Client: The target is small ribosomal subunit protein uS8 from Lactococcus lactis subsp. cremoris: MVMTDPIADFLTRIRNGNMRKFDVVEAPASKIKRQIAEILKAEGYVKDVEYVEDNKQGVIRVFLKYGKNGEKVITNLKRISKPGLRVYVKSDDVPKVLNGLGTAIISTSTGVVTDKVARQTNVGGEVIAYIW

My starting nanobody, numbered sequentially rather than by an antibody scheme, is: EVQLVESGGGLVKPGGSLRLSCAASGFAVSDHLMAWFRQAPGKEREFVSAIANSVRKGYADSVKGRFTISRDNAKNSLYLQMNSLRAEDTAVYYCAAWDGDDEVINGEIEFSYWGQGTLVTVSS

A model of the two together, with the target as the first chain:
């Protein structure tokens, strides 16, 4: 068995790099990982994201972001829906992470969005992860 | 073993101030979403404030402008500065931490760890 949860692997690399105050973390690229990374960038959790071609699936680089005194911008990330134990929510049940302090990443029929966008557009989906 | 220990509760007159503290052990507050909740007699526990980092803080509408949440990562502690206290603020105040291991039910986060609470009484 090579990899059972590539999304969990990606989030773990980000969490570990953030804890160790690395400038950048890398992971094998995929469509879903790119969509998650773009949310991290758009929501201000990471500094930047790059896709690097390597004649395979590619590599995604996530440039981590820190505050003035090296304060972590990402406190933690948690994988919610997993292979073998999927978590879905209706639009009315889209999680609100403490008045928007955190972010839920939701995979919907129209794409991967934040919990805020899912509520605004009245869609539900699979709860991929929480970030805070 | 994870523990959260609240302190600083007491009796205070309306308009007064009080600072609550929550000492954490068994985990780093810097790695968790930390929050204050309160429960008045006969009422359901309600959200008061939460902090993810020095920039990402949130407050219930009923306490905005009066309460300030903060944390000291070196002391592994969470604080709630409560100003302009009102009778309606009377409650047991709880410190809580969430690391994302618990299930989300009905769009709400279930916090992983809770303290025993500290009583705040606002009375003339």
């Amino acid at each position: 068995m090579v990899m059972t949860d590539p999304i969990a692997d990606f989030l773990t690399r980000i969490r570990n790099g953030n804890m160790r105050k690395f400038d950048v973390v890398e992971a094998p690229a995929s469509k879903i990982k790119r969509q998650i990374a773009e949310i991290l960038k758009a929501e201000g959790y990471v500094k930047d994201v790059e896709y690097v071609e390597d004649n395979k699936q590619g590599v995604i680089r996530v440039f981590l972001k820190y505050g003035k005194n090296g304060e972590k911008v990402i406190t933690n990330l948690k994988r919610i829906s997993k292979p073998g134990l999927r978590v879905y929510v209706k639009s009315d049940d889209v999680p609100k992470v403490l008045n928007g302090l955190g972010t839920a990443i939701i995979s919907t029929s129209t794409g991967v969005v934040t919990d805020k966008v899912a509520r605004q557009t009245n869609v539900g989906g699979e709860v991929i992860a929480y970030i805070w | 073993e994870v523990q959260l220990v609240e302190s600083g509760g007491g009796l205070v007159k309306p308009g007064g101030s009080l600072r609550l503290s929550c000492a954490a052990s068994g985990f780093a507050v810097s790695d968790h979403l930390m929050a204050w909740f309160r429960q008045a007699p006969g009422k359901e526990r309600e959200f008061v404030s939460a902090i993810a980092n020095s920039v990402r803080k949130g407050y219930a509408d009923s306490v905005k402008g009066r309460f300030t949440i903060s944390r000291d990562n070196a002391k592994n502690s969470l604080y709630l500065q409560m100003n302009s206290l009102r009778a309606e603020d009377t409650a047991v105040y709880y410190c809580a931490a969430w690391d994302g291991d618990d299930e989300v039910i009905n769009g709400e986060i279930e916090f992983s760890y809770w303290g025993q609470g500290t009583l705040v009484t606002v009375s003339s």

What is the site like?

Consultant: It spans target strands, loops and some helix, mixing hydrophobic residues such as Ile80, Leu98, Leu101, Tyr130 and Trp132 with polar ones such as Lys72, Thr75, Asn76 and Lys78. All structures and outcomes here are computed, not measured.

Client: In what direction, if any, would changing the binder's Leu33 to Phe and Trp98 to Gly move binding?

Consultant: Predicted binding stays about where it is. Neither the start nor this candidate settles into a reliable pose, so there are no contacts to interpret for these CDR1 and CDR3 substitutions. The start remains the parent, the design we build on.

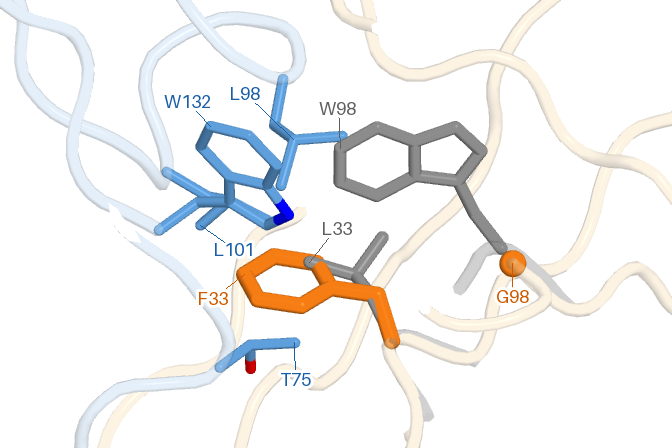
Leu33 to Phe and Trp98 to Gly, old binder overlaid on the new pose, with old side chains gray, new ones orange, and target Thr75, Leu98, Leu101 and Trp132 blue. Each close-up shows one of several predicted models, with close polar atoms joined by dashes; only those that persist from model to model count as bonds in the text.

Client: Tell me whether Asn53 to Ser with Asp102 to Gly gains or loses affinity.

Consultant: It gains predicted affinity and becomes the parent. A credible pose appears, with Ser53 in CDR2 resting against target Val73. Gly102 in CDR3 has no lasting contact. Smaller side chains, or one less charge, may let the loops settle, but neither substitution can take sole credit.

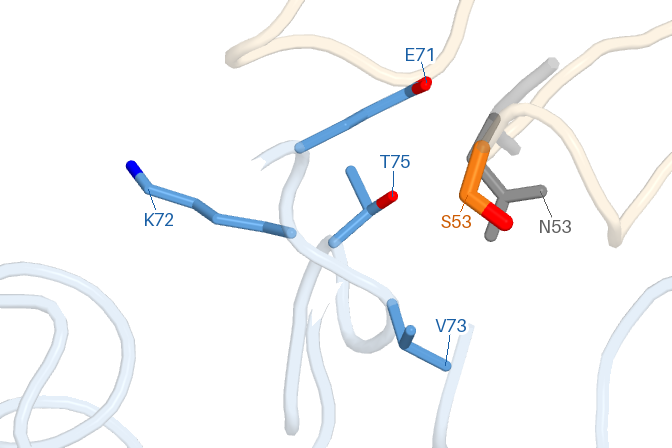
Asn53 to Ser, beside target Glu71, Lys72, Val73 and Thr75.

Client: Is Lys57 to Thr with Trp98 to Leu predicted to strengthen or weaken binding?

Consultant: Neither; predicted binding is about the same, and the parent stays. Position 57 in CDR2 grazes target Leu101 either way, and leucine packs against target Trp132 as tryptophan does. The pose shifts, adding a hydrogen bond from the binder's Gly100 backbone to target Asn76 but losing one from Ala52 to target Thr75. Such trades may cancel.

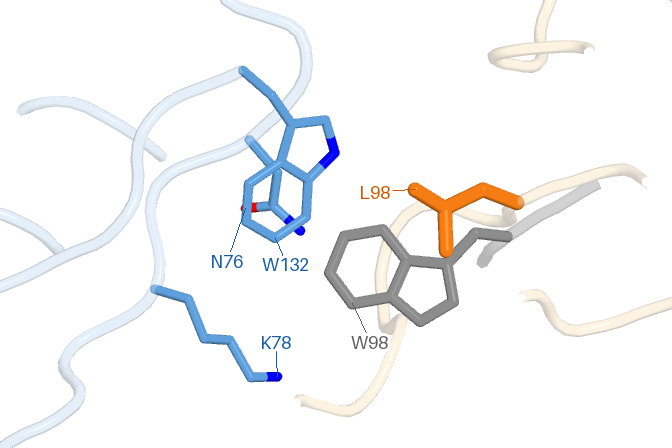
Trp98 to Leu, beside target Asn76, Lys78 and Trp132.

Client: Trp98 to His with Gly107 to Trp: keep or toss, binding-wise?

Consultant: Either; modelled binding hardly changes, so we stay with the parent. His98 still meets target Trp132. In CDR3, Gly107 only brushes target Pro95 and Lys96, whereas Trp107 lies against target Ile80, Val87, Pro95 and Tyr130, its backbone hydrogen-bonding to that tyrosine. The pose shifts and CDR2 swaps hydrogen bonds, so extra packing need not mean a net gain.

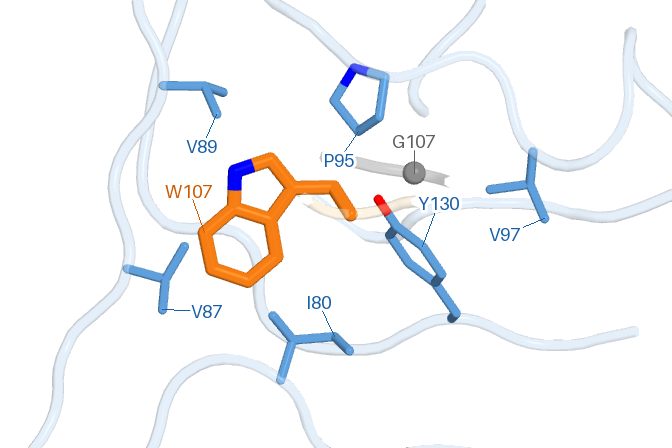
Gly107 to Trp, among target Ile80, Val87, Pro95 and Tyr130.

Client: Before I order Trp98 to Leu with Gly107 to Leu, does it hurt binding?

Consultant: No, it is predicted to help, and both substitutions carry forward. Leu107 reaches target Val87 and Val127 and makes the backbone bond to target Tyr130, while binder Leu98 keeps contact with target Trp132. In the shifted pose, binder Val104 and Ile109 pick up target Ile80 and Tyr130, respectively. Leucine may fit this hydrophobic patch better than tryptophan at 107, though those candidates also differ at 98.

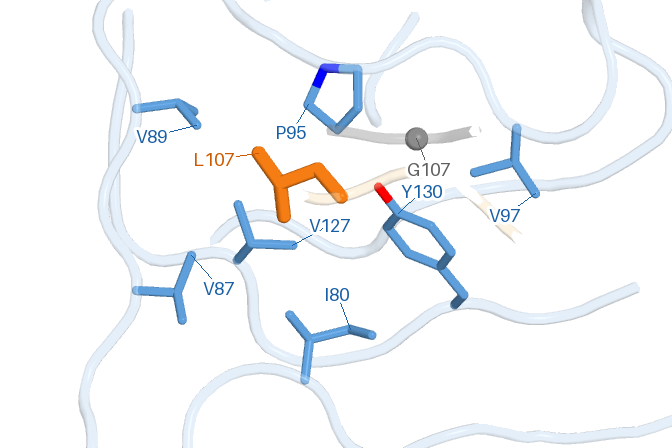
Gly107 to Leu, among target Val87, Pro95, Val127 and Tyr130.

Client: Which way would Leu33 to Ile with Gly58 to Ile move binding?

Consultant: Downward, by prediction, so the parent stands. Ile33 retains leucine's contacts with target Leu98, Leu101 and Trp132 and adds Thr75. Ile58 in CDR2 presses on target Asn99 and Leu101, where glycine hardly reaches. But the pose shifts, parting binder Leu98 from target Trp132 and breaking a bond between the Gly102 backbone and target Lys78. The local gains may come at CDR3's expense.

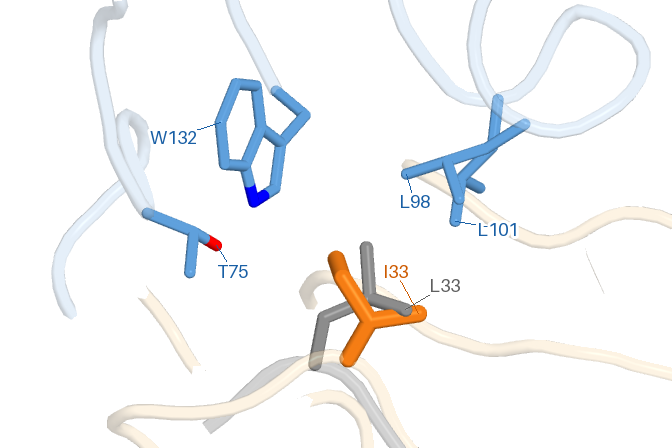
Leu33 to Ile, beside target Thr75, Leu98, Leu101 and Trp132.

Client: Does Gly100 to Glu with Ile109 to Pro gain or lose affinity?

Consultant: It loses a great deal of predicted affinity and is dropped. In the parent's CDR3, the Gly100 backbone bonds to target Asn76, and Ile109 sits against target Leu98, Tyr130 and Trp132. Neither replacement holds a contact, and the pose moves. Losing glycine's flexibility and adding proline's rigidity could each distort the loop.

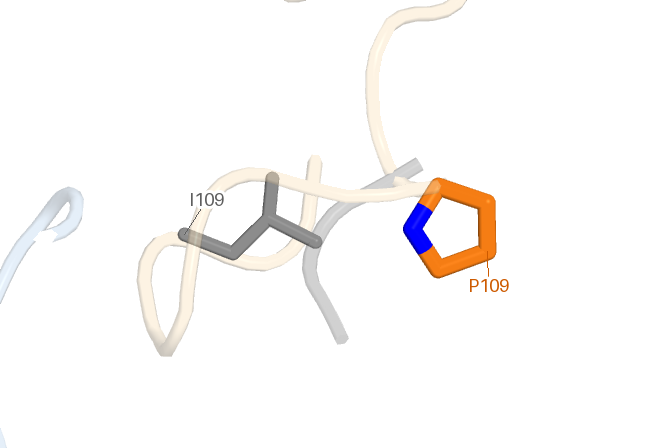
Ile109 to Pro, old binder overlaid on the new pose, with no target residue near enough to draw.

Client: Should Gly58 to Tyr with Tyr59 to Leu strengthen or weaken binding?

Consultant: It is predicted to weaken it sharply, so the parent stays. The original CDR2 residues only skim target Leu101 and Asn99, yet the candidate has no dependable pose. Those light contacts don't explain so large a loss; perhaps position 58 has little room for bulk, which would also fit the isoleucine result.

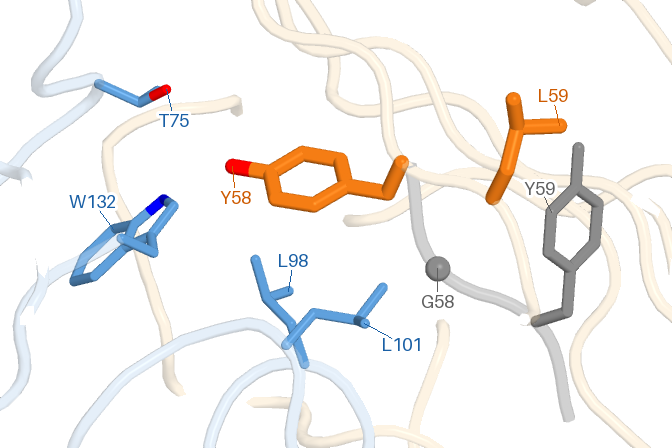
Gly58 to Tyr and Tyr59 to Leu, with target Thr75, Leu98, Leu101 and Trp132.

Client: Ser53 to Val with Gly102 to Trp: keep or toss?

Consultant: Toss; computed binding worsens. Val53 meets target Val73, where the parent's serine brushes target Glu71 and Lys72. Trp102 gives up glycine's backbone bond to target Lys78 and, in a different pose, lies on target Thr75, Leu98, Leu101 and Trp132. It may be competing for a patch the binder already covers.

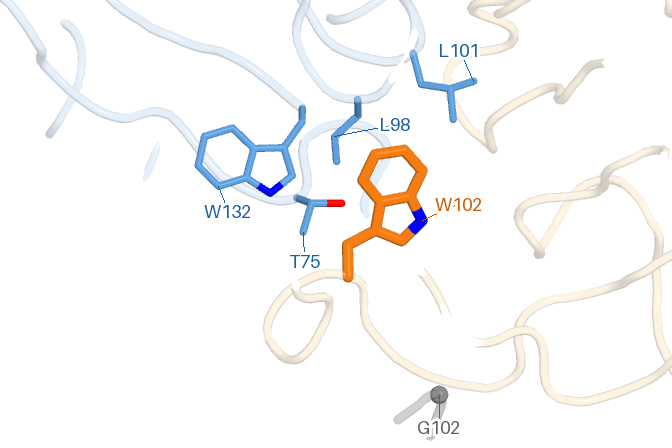
Gly102 to Trp, old binder overlaid on the new pose, with target Thr75, Leu98, Leu101 and Trp132.

Client: Before Ser54 to Trp with Arg56 to Phe goes on the order sheet, does it hurt binding?

Consultant: Yes, predicted binding suffers, so leave it off. In CDR2, Ser54 has no stable partner, while Trp54 reaches target Gly67 and Glu71. Phe56 turns arginine's glancing contacts with target Tyr45 and Leu101 into packing and adds target Val73. These added contacts don't explain the decline.

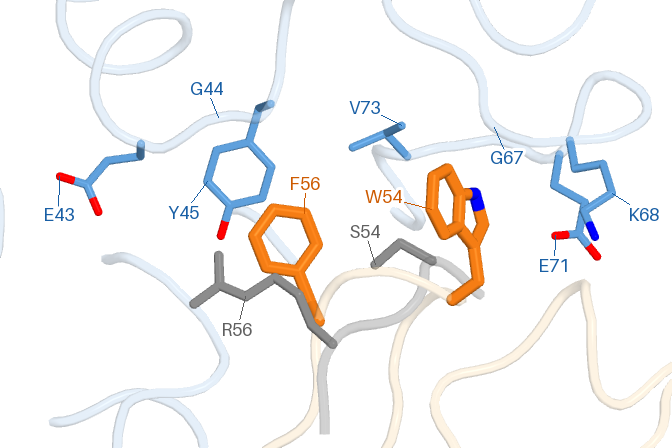
Arg56 to Phe and Ser54 to Trp, near target Tyr45, Gly67, Glu71 and Val73.

Client: In what direction would Lys57 to Thr alone move binding?

Consultant: Upward in the predictions, making this the parent. Residue 57 still only grazes target Leu101, so the benefit looks indirect: binder Phe47 gains packing with target Leu98, Arg56 with target Tyr45, and Asp61 forms a salt bridge to target Lys96. Threonine favors extended backbones and may steady this stretch. It shows no gain when paired with Trp98 to Leu on an earlier parent, so context seems to matter.

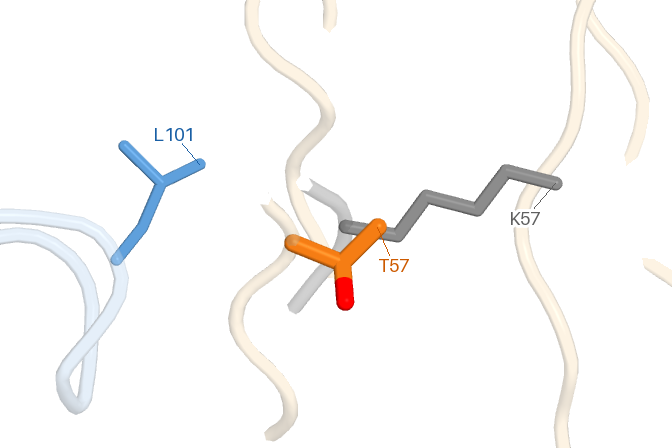
Lys57 to Thr, beside target Leu101.

Client: Tell me whether His32 to Asn with Glu103 to Arg gains or loses affinity.

Consultant: It loses predicted affinity, and the parent stays. Asn32 in CDR1 brushes target Thr75, where histidine has no steady contact. Arg103 in CDR3 loses glutamate's faint touch on target Lys78, and binder Leu33, Phe47 and Arg56 each lose some packing. A positive charge near that lysine may be unwelcome, though the pair doesn't isolate it.

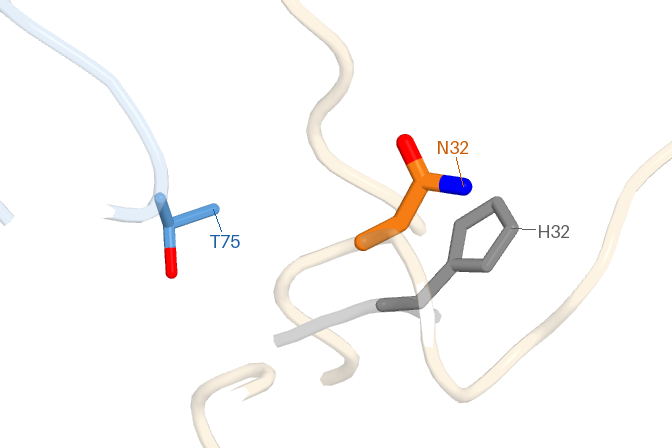
His32 to Asn, beside target Thr75.

Client: Is His32 to Asn with Glu110 to Val predicted to strengthen or weaken binding?

Consultant: Predicted to strengthen it greatly, and this becomes the parent. Asn32 again just brushes target Thr75, and position 110 in CDR3 has no lasting contact before or after. Binder Ser53 gains hydrogen bonds to target Thr75 and the Lys72 backbone, while Asp61 loses its salt bridge. Similar Ser53 bonds appear in the previous candidate, so contacts don't readily explain the gain. The contrast points to Val110 helping, Arg103 harming, or both.

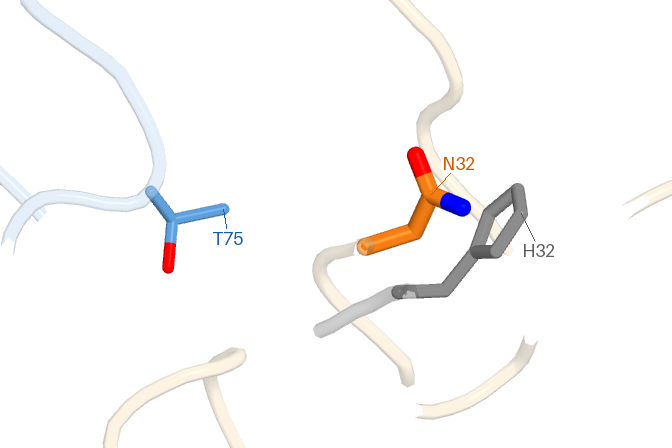
His32 to Asn, shown with target Thr75.

Client: Arg56 to Phe with Ile109 to Leu: keep or toss?

Consultant: Toss; binding is expected to worsen. Leu109 keeps isoleucine's partners, target Leu98, Tyr130 and Trp132. Phe56 still lies against target Tyr45 and Leu101 but cannot make arginine's hydrogen bonds to the backbones of target Glu43 and Val73. Binder Ser53 also rearranges its bonds. Lost polar contacts may contribute, though the earlier Phe56 candidate also falls behind a parent whose arginine lacks those bonds.

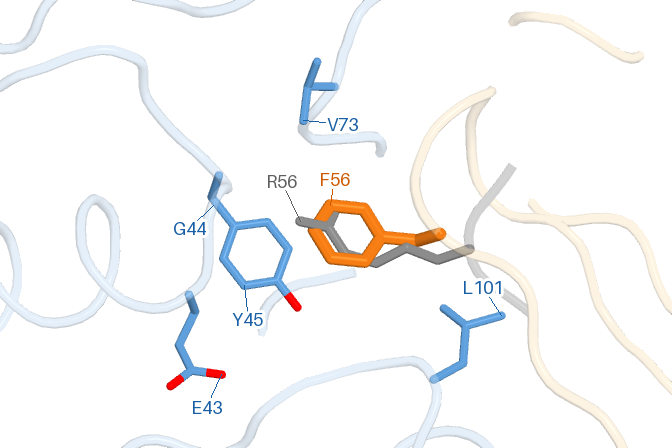
Arg56 to Phe, among target Glu43, Tyr45, Val73 and Leu101.

Client: Before I order Arg56 to Met with Gly102 to Asp, does it hurt binding?

Consultant: Yes, modelled binding suffers badly, so keep the parent. Met56 loses arginine's hydrogen bonds and merely skims target Leu101. Asp102 loses the backbone bond to target Lys78, and binder Gly100 loses its bond to target Asn76. Binder Glu103 picks up target Asn76, Lys78 and Trp132, apparently too little to offset disturbing both loops.

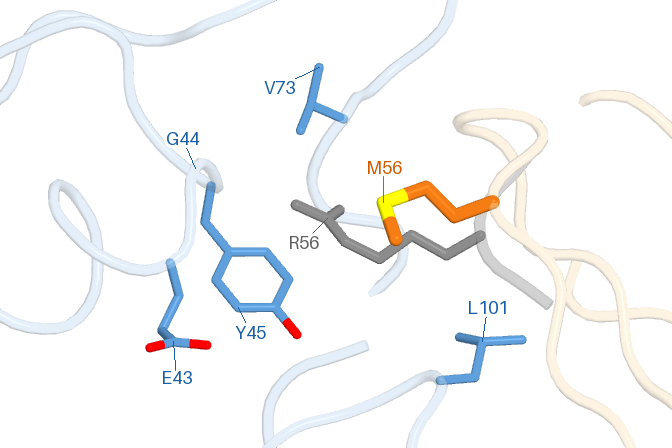
Arg56 to Met, among target Glu43, Tyr45, Val73 and Leu101.

Client: Which way would Ser53 to Asn with Gly102 to Asp move binding?

Consultant: Downward, as computed, so these starting residues stay out. Asn53 bonds to the backbone of target Val73 in place of serine's network with target Lys72 and Thr75. Asp102 scarcely reaches target Lys78 despite their opposite charges, and the backbone bonds from binder positions 100 and 102 disappear. Both Asp102 candidates suggest this loop prefers glycine, although neither changes it alone.

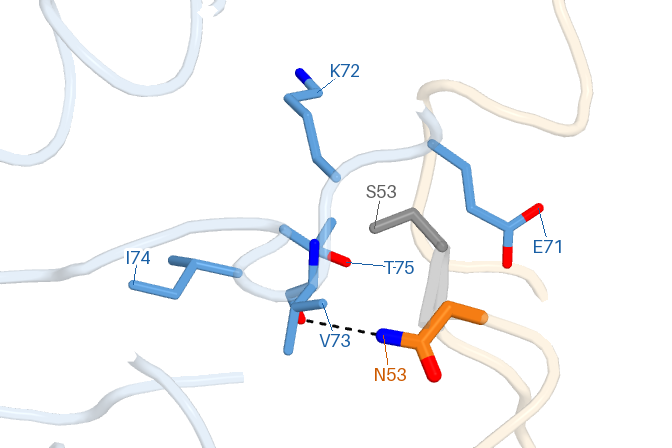
Ser53 to Asn, beside target Lys72, Val73 and Thr75.

Client: Which design comes out best overall?

Consultant: The current parent, carrying His32 to Asn, Asn53 to Ser, Lys57 to Thr, Trp98 to Leu, Asp102 to Gly, Gly107 to Leu and Glu110 to Val. It has a confidently modelled interface and far better predicted binding than the start: EVQLVESGGGLVKPGGSLRLSCAASGFAVSDNLMAWFRQAPGKEREFVSAIASSVRTGYADSVKGRFTISRDNAKNSLYLQMNSLRAEDTAVYYCAALDGDGEVINLEIVFSYWGQGTLVTVSS

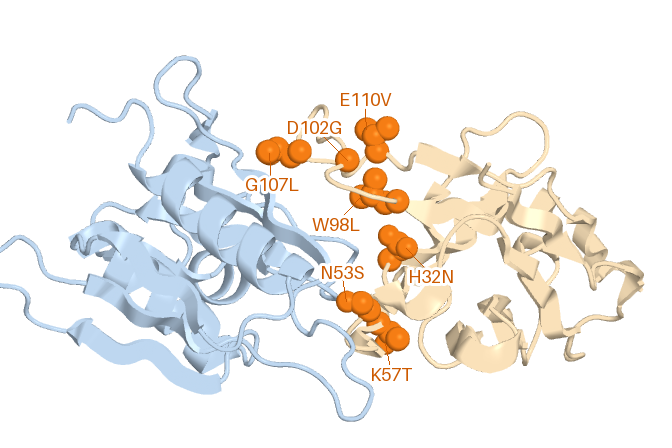
The whole final complex, target pale blue and binder pale orange, with side chains that differ from the start as orange spheres.

Client: So what does this target want from a binder?

Consultant: The predictions favor a hydrophobic center of mostly medium-sized side chains. Binder Leu33, Leu98 and Ile109, helped by Phe47 and Phe111, cover the patch formed by target Leu98, Leu101 and Trp132. Binder Val104 and Leu107 extend that cover to target Ile80, Pro95 and Tyr130.

Around it, they favor well-placed polar groups: a small serine at binder position 53 for target Lys72 and Thr75, arginine at 56 for the target backbone at Glu43 and Val73, and aspartate at 101 for a salt bridge with target Arg15. Glycines at 100 and 102 offer backbone bonds to target Asn76 and Lys78. Thr57 and the Asn32 and Val110 pair appear to help indirectly.

They disfavor candidates that add bulk at 58, replace those CDR3 glycines or Arg56, or put arginine at 103 or proline at 109, although all that evidence comes from paired substitutions. Above all, they favor preserving the loops' fit over adding large aromatic side chains simply to touch more of the target.